# Mutating a nanobody against a BamD-like protein

The target is an outer membrane lipoprotein BamD-like domain-containing protein from Nitrospirota.

Target sequence: MKRVAAWMIPSLLLVLTACGPDQAAQLLETAQFEERQTNKAHARELYEEILRHYPDSPAAKTARTRLTELADKP

Starting nanobody, numbered sequentially along the chain: QVQLVESGGGLVQAGGSLRLSCTASGRTGNIPFAAWFRQAPGKEREFLATVDTEGNTSYYMDSVKGRFTISRDKGKNTVYLQMDSLKPEDTAVYYCTADFTETSDRAYWGQGTQVTVSS

Predicted starting complex, target first:
Amino acid sequence: MKRVAAWMIPSLLLVLTACGPDQAAQLLETAQFEERQTNKAHARELYEEILRHYPDSPAAKTARTRLTELADKP
Amino acid sequence: QVQLVESGGGLVQAGGSLRLSCTASGRTGNIPFAAWFRQAPGKEREFLATVDTEGNTSYYMDSVKGRFTISRDKGKNTVYLQMDSLKPEDTAVYYCTADFTETSDRAYWGQGTQVTVSS
């Protein structure tokens, strides 16, 4: 039982590591995809999420830039 | 080395106004992609607003939209945050940050300025 849980942990950690440490990067990729699909409202929400939860990340730098480009000028 | 310095914080009554300044020392010219954040005690940092390098386009989170205005002097090393209709929940340390693209992927942060809004 304990050994089965230990073997599962490496697989779970791989999934969490792919999502967790790079969560900001994954949000950024999704936001950029949504923007390319012209779903600007959803892209904005994702960029805001990056800034809310990952303000120190490299993705936050990009999110700030994209938000100013997406701002409604008219 | 570039250093961001925030100023203009203080104690103000609810409904009042403050104007924060952020100045980059050790650099001349525009502060690229400037933004303001705040952090209340026991809370995570909160993004508030950002302005493009030219100062022409800005973006605001809904919590401050219509009350706060980010601006810059074109060609200057100073960015401002005008805060109007202040509420007690605006009490926080306010931070300026900027992304100097030539220096890699690291954002620069100031030390912060305290804003306290009393009821």

All structures and binding effects here are predicted rather than measured, and may be mistaken.

## Ser58Ala/Phe100Leu/Asp105Lys

In the binder's CDR2, Ser58 grazes target Ala71. In CDR3, Phe100 brushes target Lys61, and Asp105 brushes target Pro58 and Lys61. Carrying these mutations, the binder is essentially unchanged in predicted binding, so the starting design remains the parent sequence.

Ala58 still grazes Ala71, Leu100 makes no lasting contact, and Lys105 skims target Asp56, Ser57 and Pro58. These positions seem peripheral enough to tolerate even a charge reversal.

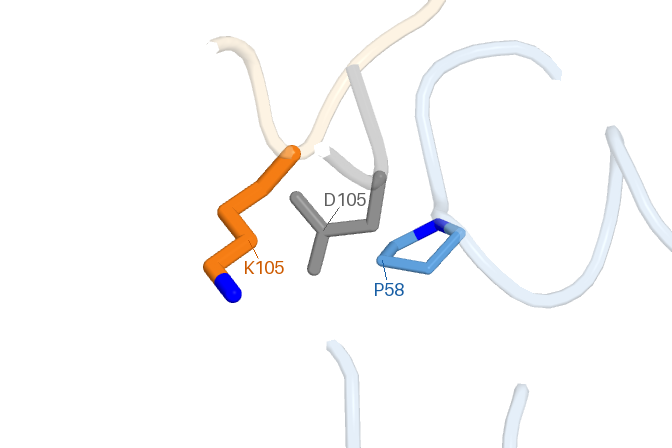
Asp105Lys near target Pro58, with the old binder laid onto the new pose, the old side chain gray, the new one orange and the target blue. Here and below, any dashes link polar atoms that lie close in one sampled model; a bond that most other predictions lack is treated as absent in the text.

## Phe33Tyr/Ala35Ser/Thr101Tyr

In CDR1, Phe33 rests on target Thr65 and Ala35 grazes target Arg64, while CDR3's Thr101 brushes target Lys61. If we introduce these mutations, we see about the same predicted binding, and the parent sequence stays.

Tyr33 and Ser35 keep the old contacts, suggesting that their added hydroxyls find little to do. Tyr101 has no steady partner, and binder Asp52 settles against target Thr68.

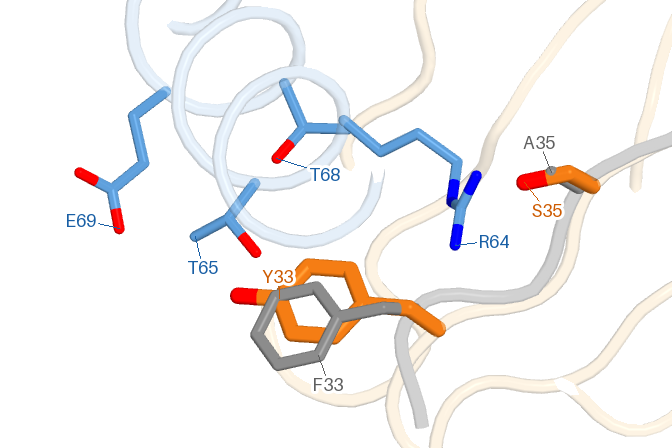
Phe33Tyr and Ala35Ser with target Arg64, Thr65, Thr68 and Glu69.

## Ala35Tyr/Tyr59Ile/Asp99Gln

Ala35 grazes target Arg64. CDR2's Tyr59 lies against helical target residues Arg44, Glu48 and Leu67, hydrogen-bonding to Glu48. CDR3's Asp99 leans on target Lys61 and forms a salt bridge with Arg64. By the model's reckoning, this variant is a weaker binder than the parent sequence, and it is dropped.

Its placement is too uncertain to read contacts from. Losing Tyr59's hydroxyl, losing Asp99's charge or crowding position 35 could each be responsible.

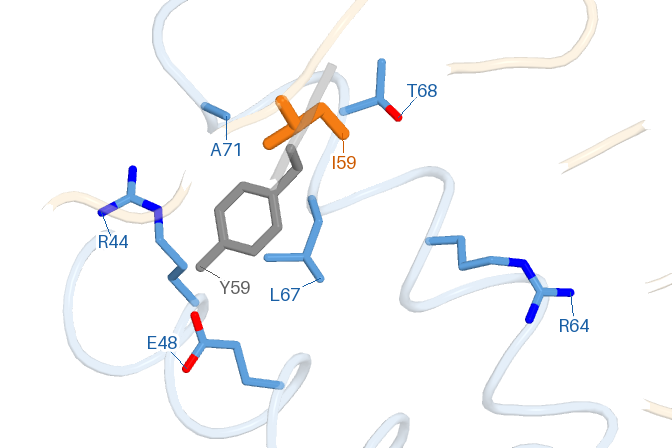
Tyr59Ile with target Arg44, Glu48, Arg64, Leu67, Thr68 and Ala71.

## Phe33Thr/Asn56Gly/Ser104Pro

Phe33 rests on target Thr65, CDR2's Asn56 has no steady partner, and CDR3's Ser104 makes a backbone hydrogen bond with target Lys61. Carrying these mutations, the binder is improved in predicted binding and becomes the parent sequence.

Thr33 keeps the Thr65 contact and hydrogen-bonds to target Arg64, which a phenyl ring cannot do. Pro104 retains the backbone bond to Lys61, binder Arg106 adds another, and Gly56 stays clear of the target. The new bonds may explain the gain, perhaps helped by proline stiffening the loop, but no mutation is tested alone.

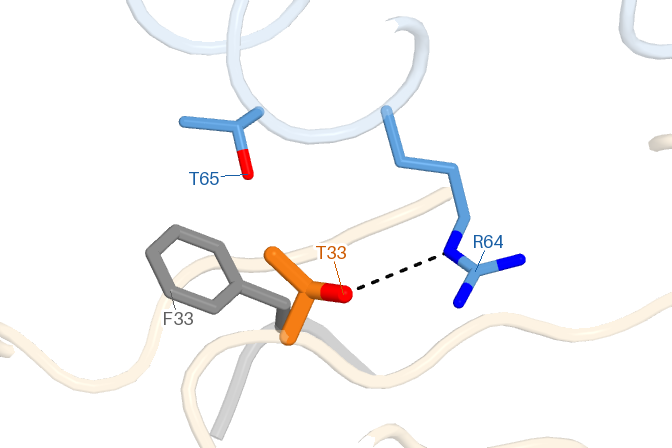
Phe33Thr with target Arg64 and Thr65.

## Pro32Ile/Asp99Ala/Thr101Leu

Neither CDR1's Pro32 nor Thr101 contacts the target steadily in this parent, while Asp99 engages target Lys61 and Arg64. If we introduce these mutations, we see much looser predicted binding, so they are discarded.

No reliable pose emerges. Asp99Ala is the natural suspect, since a methyl group cannot pair with arginine.

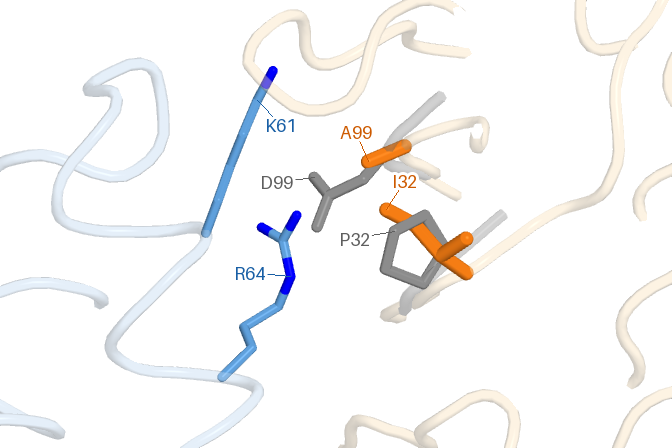
Asp99Ala and Pro32Ile with target Lys61 and Arg64, the variant laid onto the earlier design's pose.

## Tyr59Asp/Asp99Pro/Pro104Tyr

Tyr59 covers target Arg44, Glu48 and Leu67, Asp99 pairs with target Arg64, and Pro104's backbone bonds to target Lys61. By the model's reckoning, this variant is a far weaker binder, and the parent sequence stands.

The binding mode is unresolved. Aspartate at 59 would put negative charge near Glu48, proline at 99 gives up the salt bridge, and tyrosine at 104 may loosen the loop.

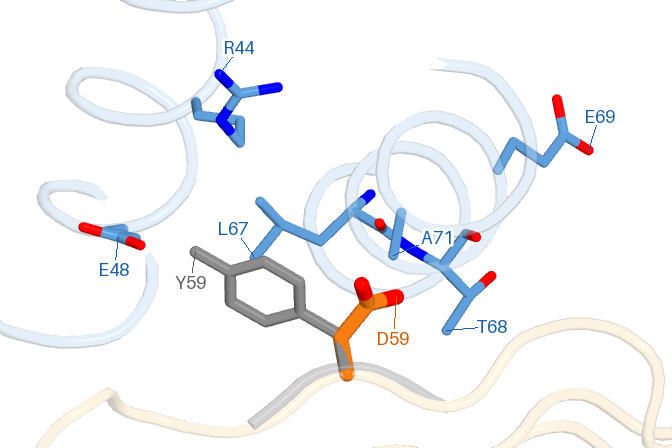
Tyr59Asp with target Arg44, Glu48, Leu67, Thr68, Glu69 and Ala71, the variant laid onto the earlier design's pose.

## Thr50Ile/Thr57Leu/Tyr59Phe

In CDR2, Thr50 sits against target Arg64, Thr57 against target Thr68 and Asp72, and Tyr59 hydrogen-bonds to target Glu48. Carrying these mutations, the binder is severely impaired in predicted binding and is set aside.

The model cannot place it with confidence. Each mutation removes a hydroxyl facing a polar surface, so the ring at 59 may not be enough without such polar groups.

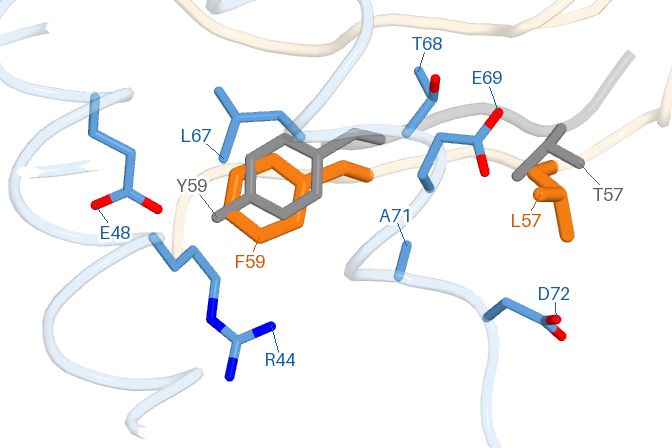
Tyr59Phe and Thr57Leu with target Arg44, Glu48, Leu67, Thr68, Glu69, Ala71 and Asp72.

## Tyr59Leu/Asp99Gln/Ala107Arg

Tyr59 and Asp99 hold target Glu48 and Arg64, respectively, and CDR3's Ala107 grazes target Asp56 and Lys61. If we introduce these mutations, we see much looser predicted binding, and we keep the parent sequence.

There is no trustworthy pose. Leucine cannot hydrogen-bond to Glu48, glutamine lacks the charge for Arg64, and Arg107 might be repelled by Lys61.

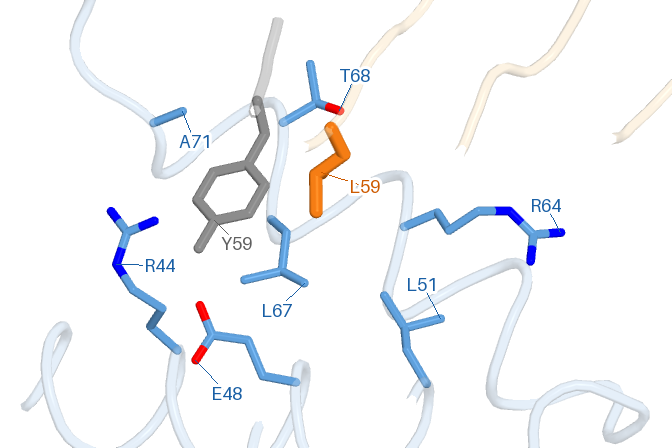
Tyr59Leu with target Arg44, Glu48, Leu51, Arg64, Leu67, Thr68 and Ala71.

## Thr50Tyr/Asp52Tyr/Arg106Trp

Thr50 meets target Arg64, CDR2's Asp52 brushes target Thr68, and CDR3's Arg106 bonds through its backbone to target Lys61. By the model's reckoning, this variant is a far weaker binder than the parent sequence, and it goes no further.

Its position on the target is unclear. Large rings may not fit where the short side chains at 50 and 52 face the helix.

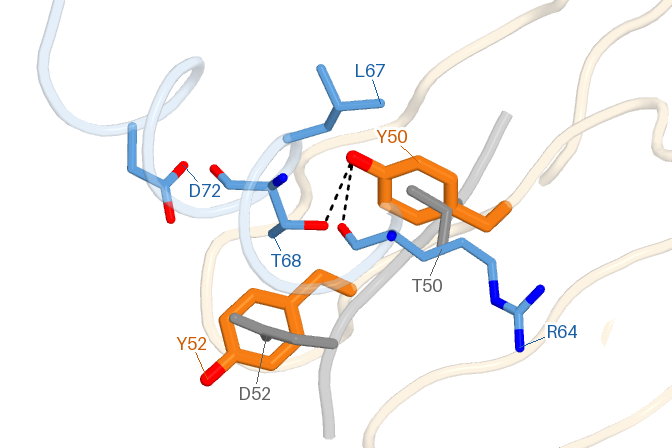
Thr50Tyr and Asp52Tyr with target Arg64, Leu67, Thr68 and Asp72.

## Thr57Ser/Ala98Asp/Thr103Ala

Thr57 lies against target Thr68 and Asp72. In CDR3, Ala98 grazes target Arg64 and Thr103 grazes target Lys61. Carrying these mutations, the binder is impaired in predicted binding, so the parent sequence stays.

Ser57 keeps its contacts and adds a hydrogen bond to Asp72, but Asp98 forms no salt bridge with Arg64 and Ala103 drifts from Lys61. Binder Thr33 loses its hold on target Arg64 and Thr65, and framework Trp109 slips off target Pro55. These losses probably outweigh the new bond.

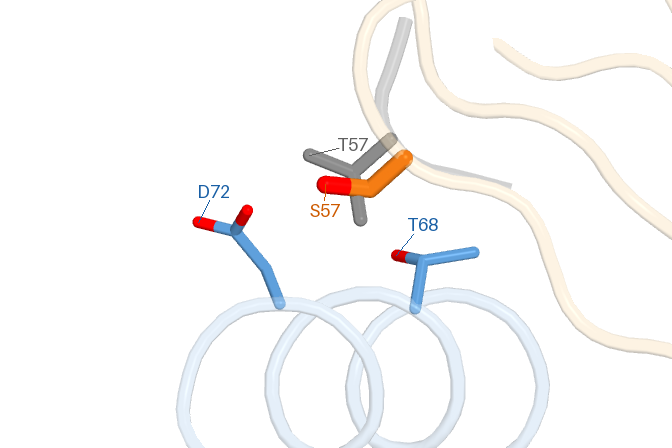
Thr57Ser with target Thr68 and Asp72.

## Thr57Ser/Asp99Ala/Thr103Ser

Thr57 touches target Thr68 and Asp72, Asp99 pairs with target Arg64, and Thr103 brushes target Lys61. If we introduce these mutations, we see looser predicted binding, and they are not kept.

No dependable pose results. The serines preserve their hydroxyls, making the missing salt bridge the likelier cause, although Thr57Ser also appears in the preceding weaker variant.

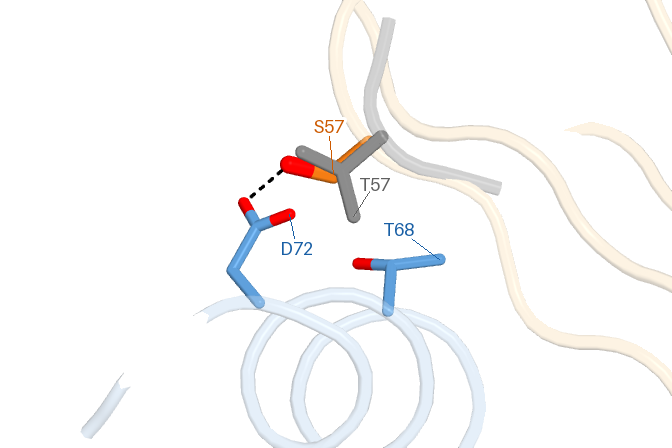
Thr57Ser beside target Thr68 and Asp72.

## Thr33Asp/Asp52His/Pro104Tyr

Thr33 hydrogen-bonds to target Arg64 and touches target Thr65, Asp52 brushes target Thr68, and Pro104's backbone holds target Lys61. By the model's reckoning, this variant is a far weaker binder, leaving the parent sequence in place.

Without a settled pose, the cause is unclear. Aspartate at 33 might seem to suit Arg64, but any benefit fails to offset the other changes.

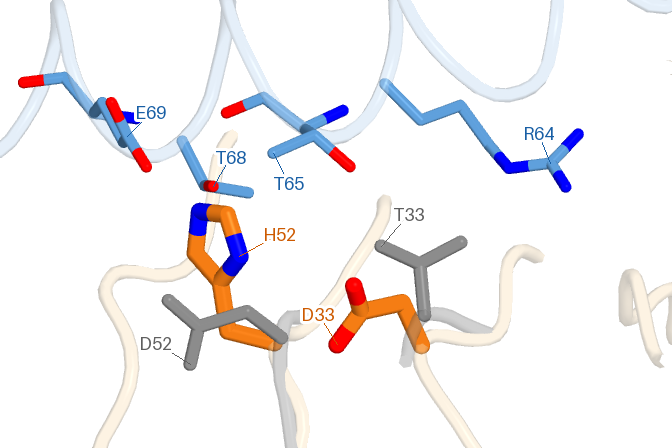
Thr33Asp and Asp52His with target Arg64, Thr65, Thr68 and Glu69, the variant laid onto the earlier design's pose.

## Thr33Arg/Asp52Val/Tyr59Gly

Thr33 bonds to target Arg64, Asp52 grazes target Thr68, and Tyr59 spans target Arg44, Glu48 and Leu67. Carrying these mutations, the binder is greatly impaired in predicted binding and is dropped.

The complex is poorly defined. Arginine at 33 would likely repel Arg64, and glycine at 59 leaves no side chain to cover the helices.

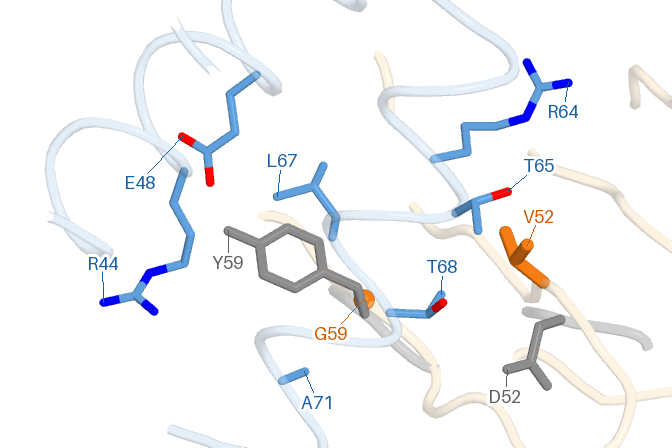
Tyr59Gly and Asp52Val with target Arg44, Glu48, Arg64, Thr65, Leu67, Thr68 and Ala71, the variant laid onto the earlier design's pose.

## Pro32Ile/Thr53Trp/Ser58Ala

Pro32 and CDR2's Thr53 have no steady target partners, and Ser58 grazes target Ala71. If we introduce these mutations, we see much tighter predicted binding, and this variant becomes the parent sequence.

Ile32 brushes target Thr65, Trp53 makes no lasting contact, and Ala58 still grazes Ala71. Binder Thr57 shifts from target Thr68 to Ala71 and hydrogen-bonds to target Asp72. These modest changes do not explain so large a gain, which may come from altered loop shapes. Ile32 and Ala58 each appeared earlier without a gain, but with different companions, so credit cannot be assigned.

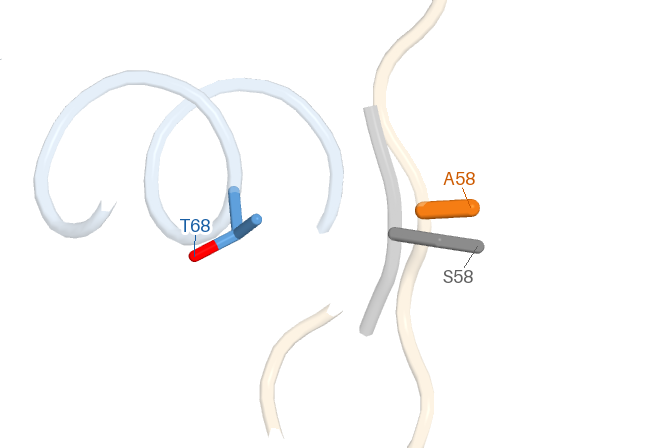
Ser58Ala with target Thr68.

## Tyr59Glu/Thr97Gly/Asp105Asn

Tyr59 hydrogen-bonds to target Glu48, while CDR3's Thr97 and Asp105 graze target Arg64 and Lys61, respectively. By the model's reckoning, this variant is a far weaker binder than the parent sequence, which is retained.

No convincing pose appears. Glutamate at 59 probably repels Glu48 as well as sacrificing the ring's packing, and glycine at 97 may destabilize the base of CDR3.

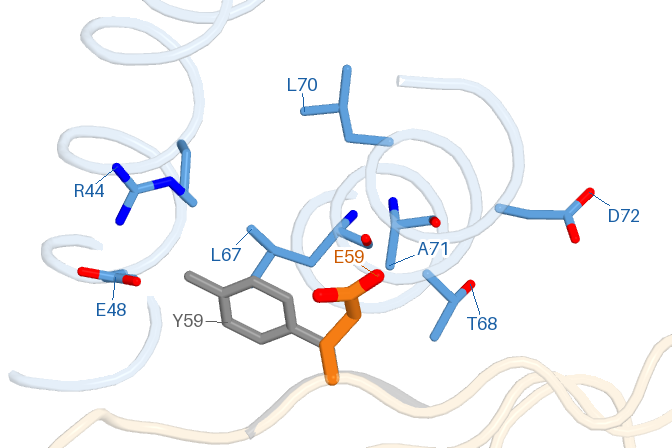
Tyr59Glu with target Arg44, Glu48, Leu67, Thr68, Leu70, Ala71 and Asp72, the variant laid onto the earlier design's pose.

## Thr50Ala/Asp99His/Arg106His

Thr50 rests on target Arg64, Asp99 forms a salt bridge with it, and Arg106's backbone bonds to target Lys61. Carrying these mutations, the binder is severely impaired in predicted binding, and they are discarded.

Ala50 still meets Arg64. His99 still leans on Lys61 but offers Arg64 only a hydrogen bond, and His106 loses Lys61. Binder Thr33 loses its Arg64 bond, Asp52 leaves target Thr68 and Thr57 leaves target Ala71. New packing, of binder Ala35 against Arg64 and of Thr57 and Tyr59 against Thr68, apparently cannot replace the polar contacts.

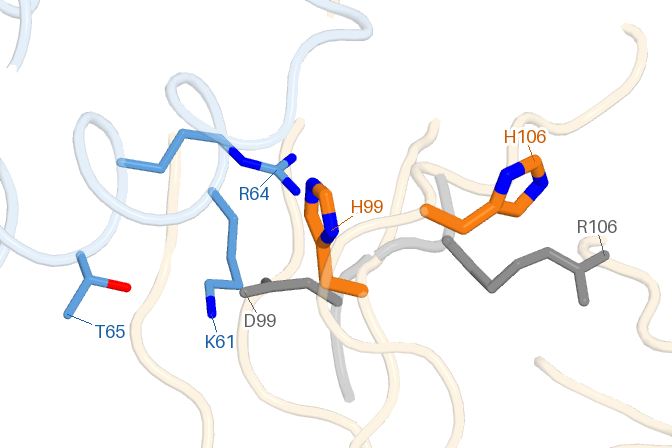
Asp99His and Arg106His with target Lys61, Arg64 and Thr65.

## What this target wants

The best design carries Pro32Ile/Phe33Thr/Thr53Trp/Asn56Gly/Ser58Ala/Ser104Pro. It is predicted to bind far better than the start, with moderate confidence in the interface.

Final sequence: QVQLVESGGGLVQAGGSLRLSCTASGRTGNIITAAWFRQAPGKEREFLATVDWEGGTAYYMDSVKGRFTISRDKGKNTVYLQMDSLKPEDTAVYYCTADFTETPDRAYWGQGTQVTVSS

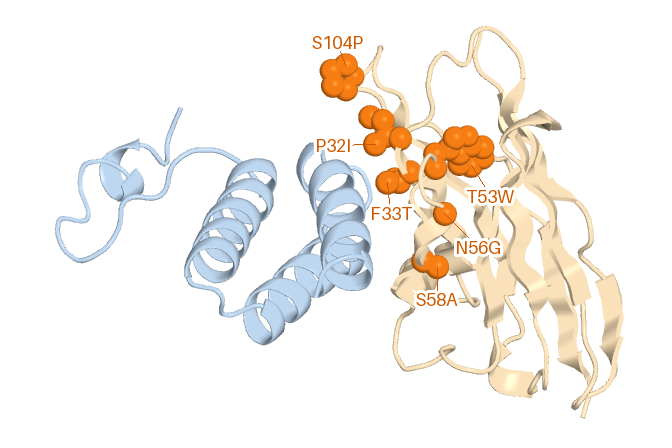
The whole final complex, with the target pale blue, the binder pale orange and side chains that differ from the start as orange spheres.

The predictions favor an aspartate at binder position 99 to pair with target Arg64, and a tyrosine at 59 to cover target Arg44, Glu48 and Leu67 while bonding to Glu48. Every variant replacing either fares worse, though always alongside other mutations.

Around them, the predictions favor small polar side chains on the binder: Thr33 and Thr50 at target Arg64, Asp52 at target Thr68, and Thr57 at target Ala71 and Asp72. Target Lys61 is held by the CDR3 backbone at Thr103, Pro104 and Arg106, so loop shape probably matters there. Framework contacts, never mutated here, complete the interface: Phe37 and Trp109 at target Pro55, Arg45 and Trp109 at target Asp56, Phe47 at target Leu51, and Met61 at target Glu48.

The predictions argue against negative charge at 59, positive charge at 33, bulky rings at 50 and 52, and trading polar contacts for packing alone. Positions with little direct contact, such as 32, 53, 56 and 58, appear to leave the most room for change.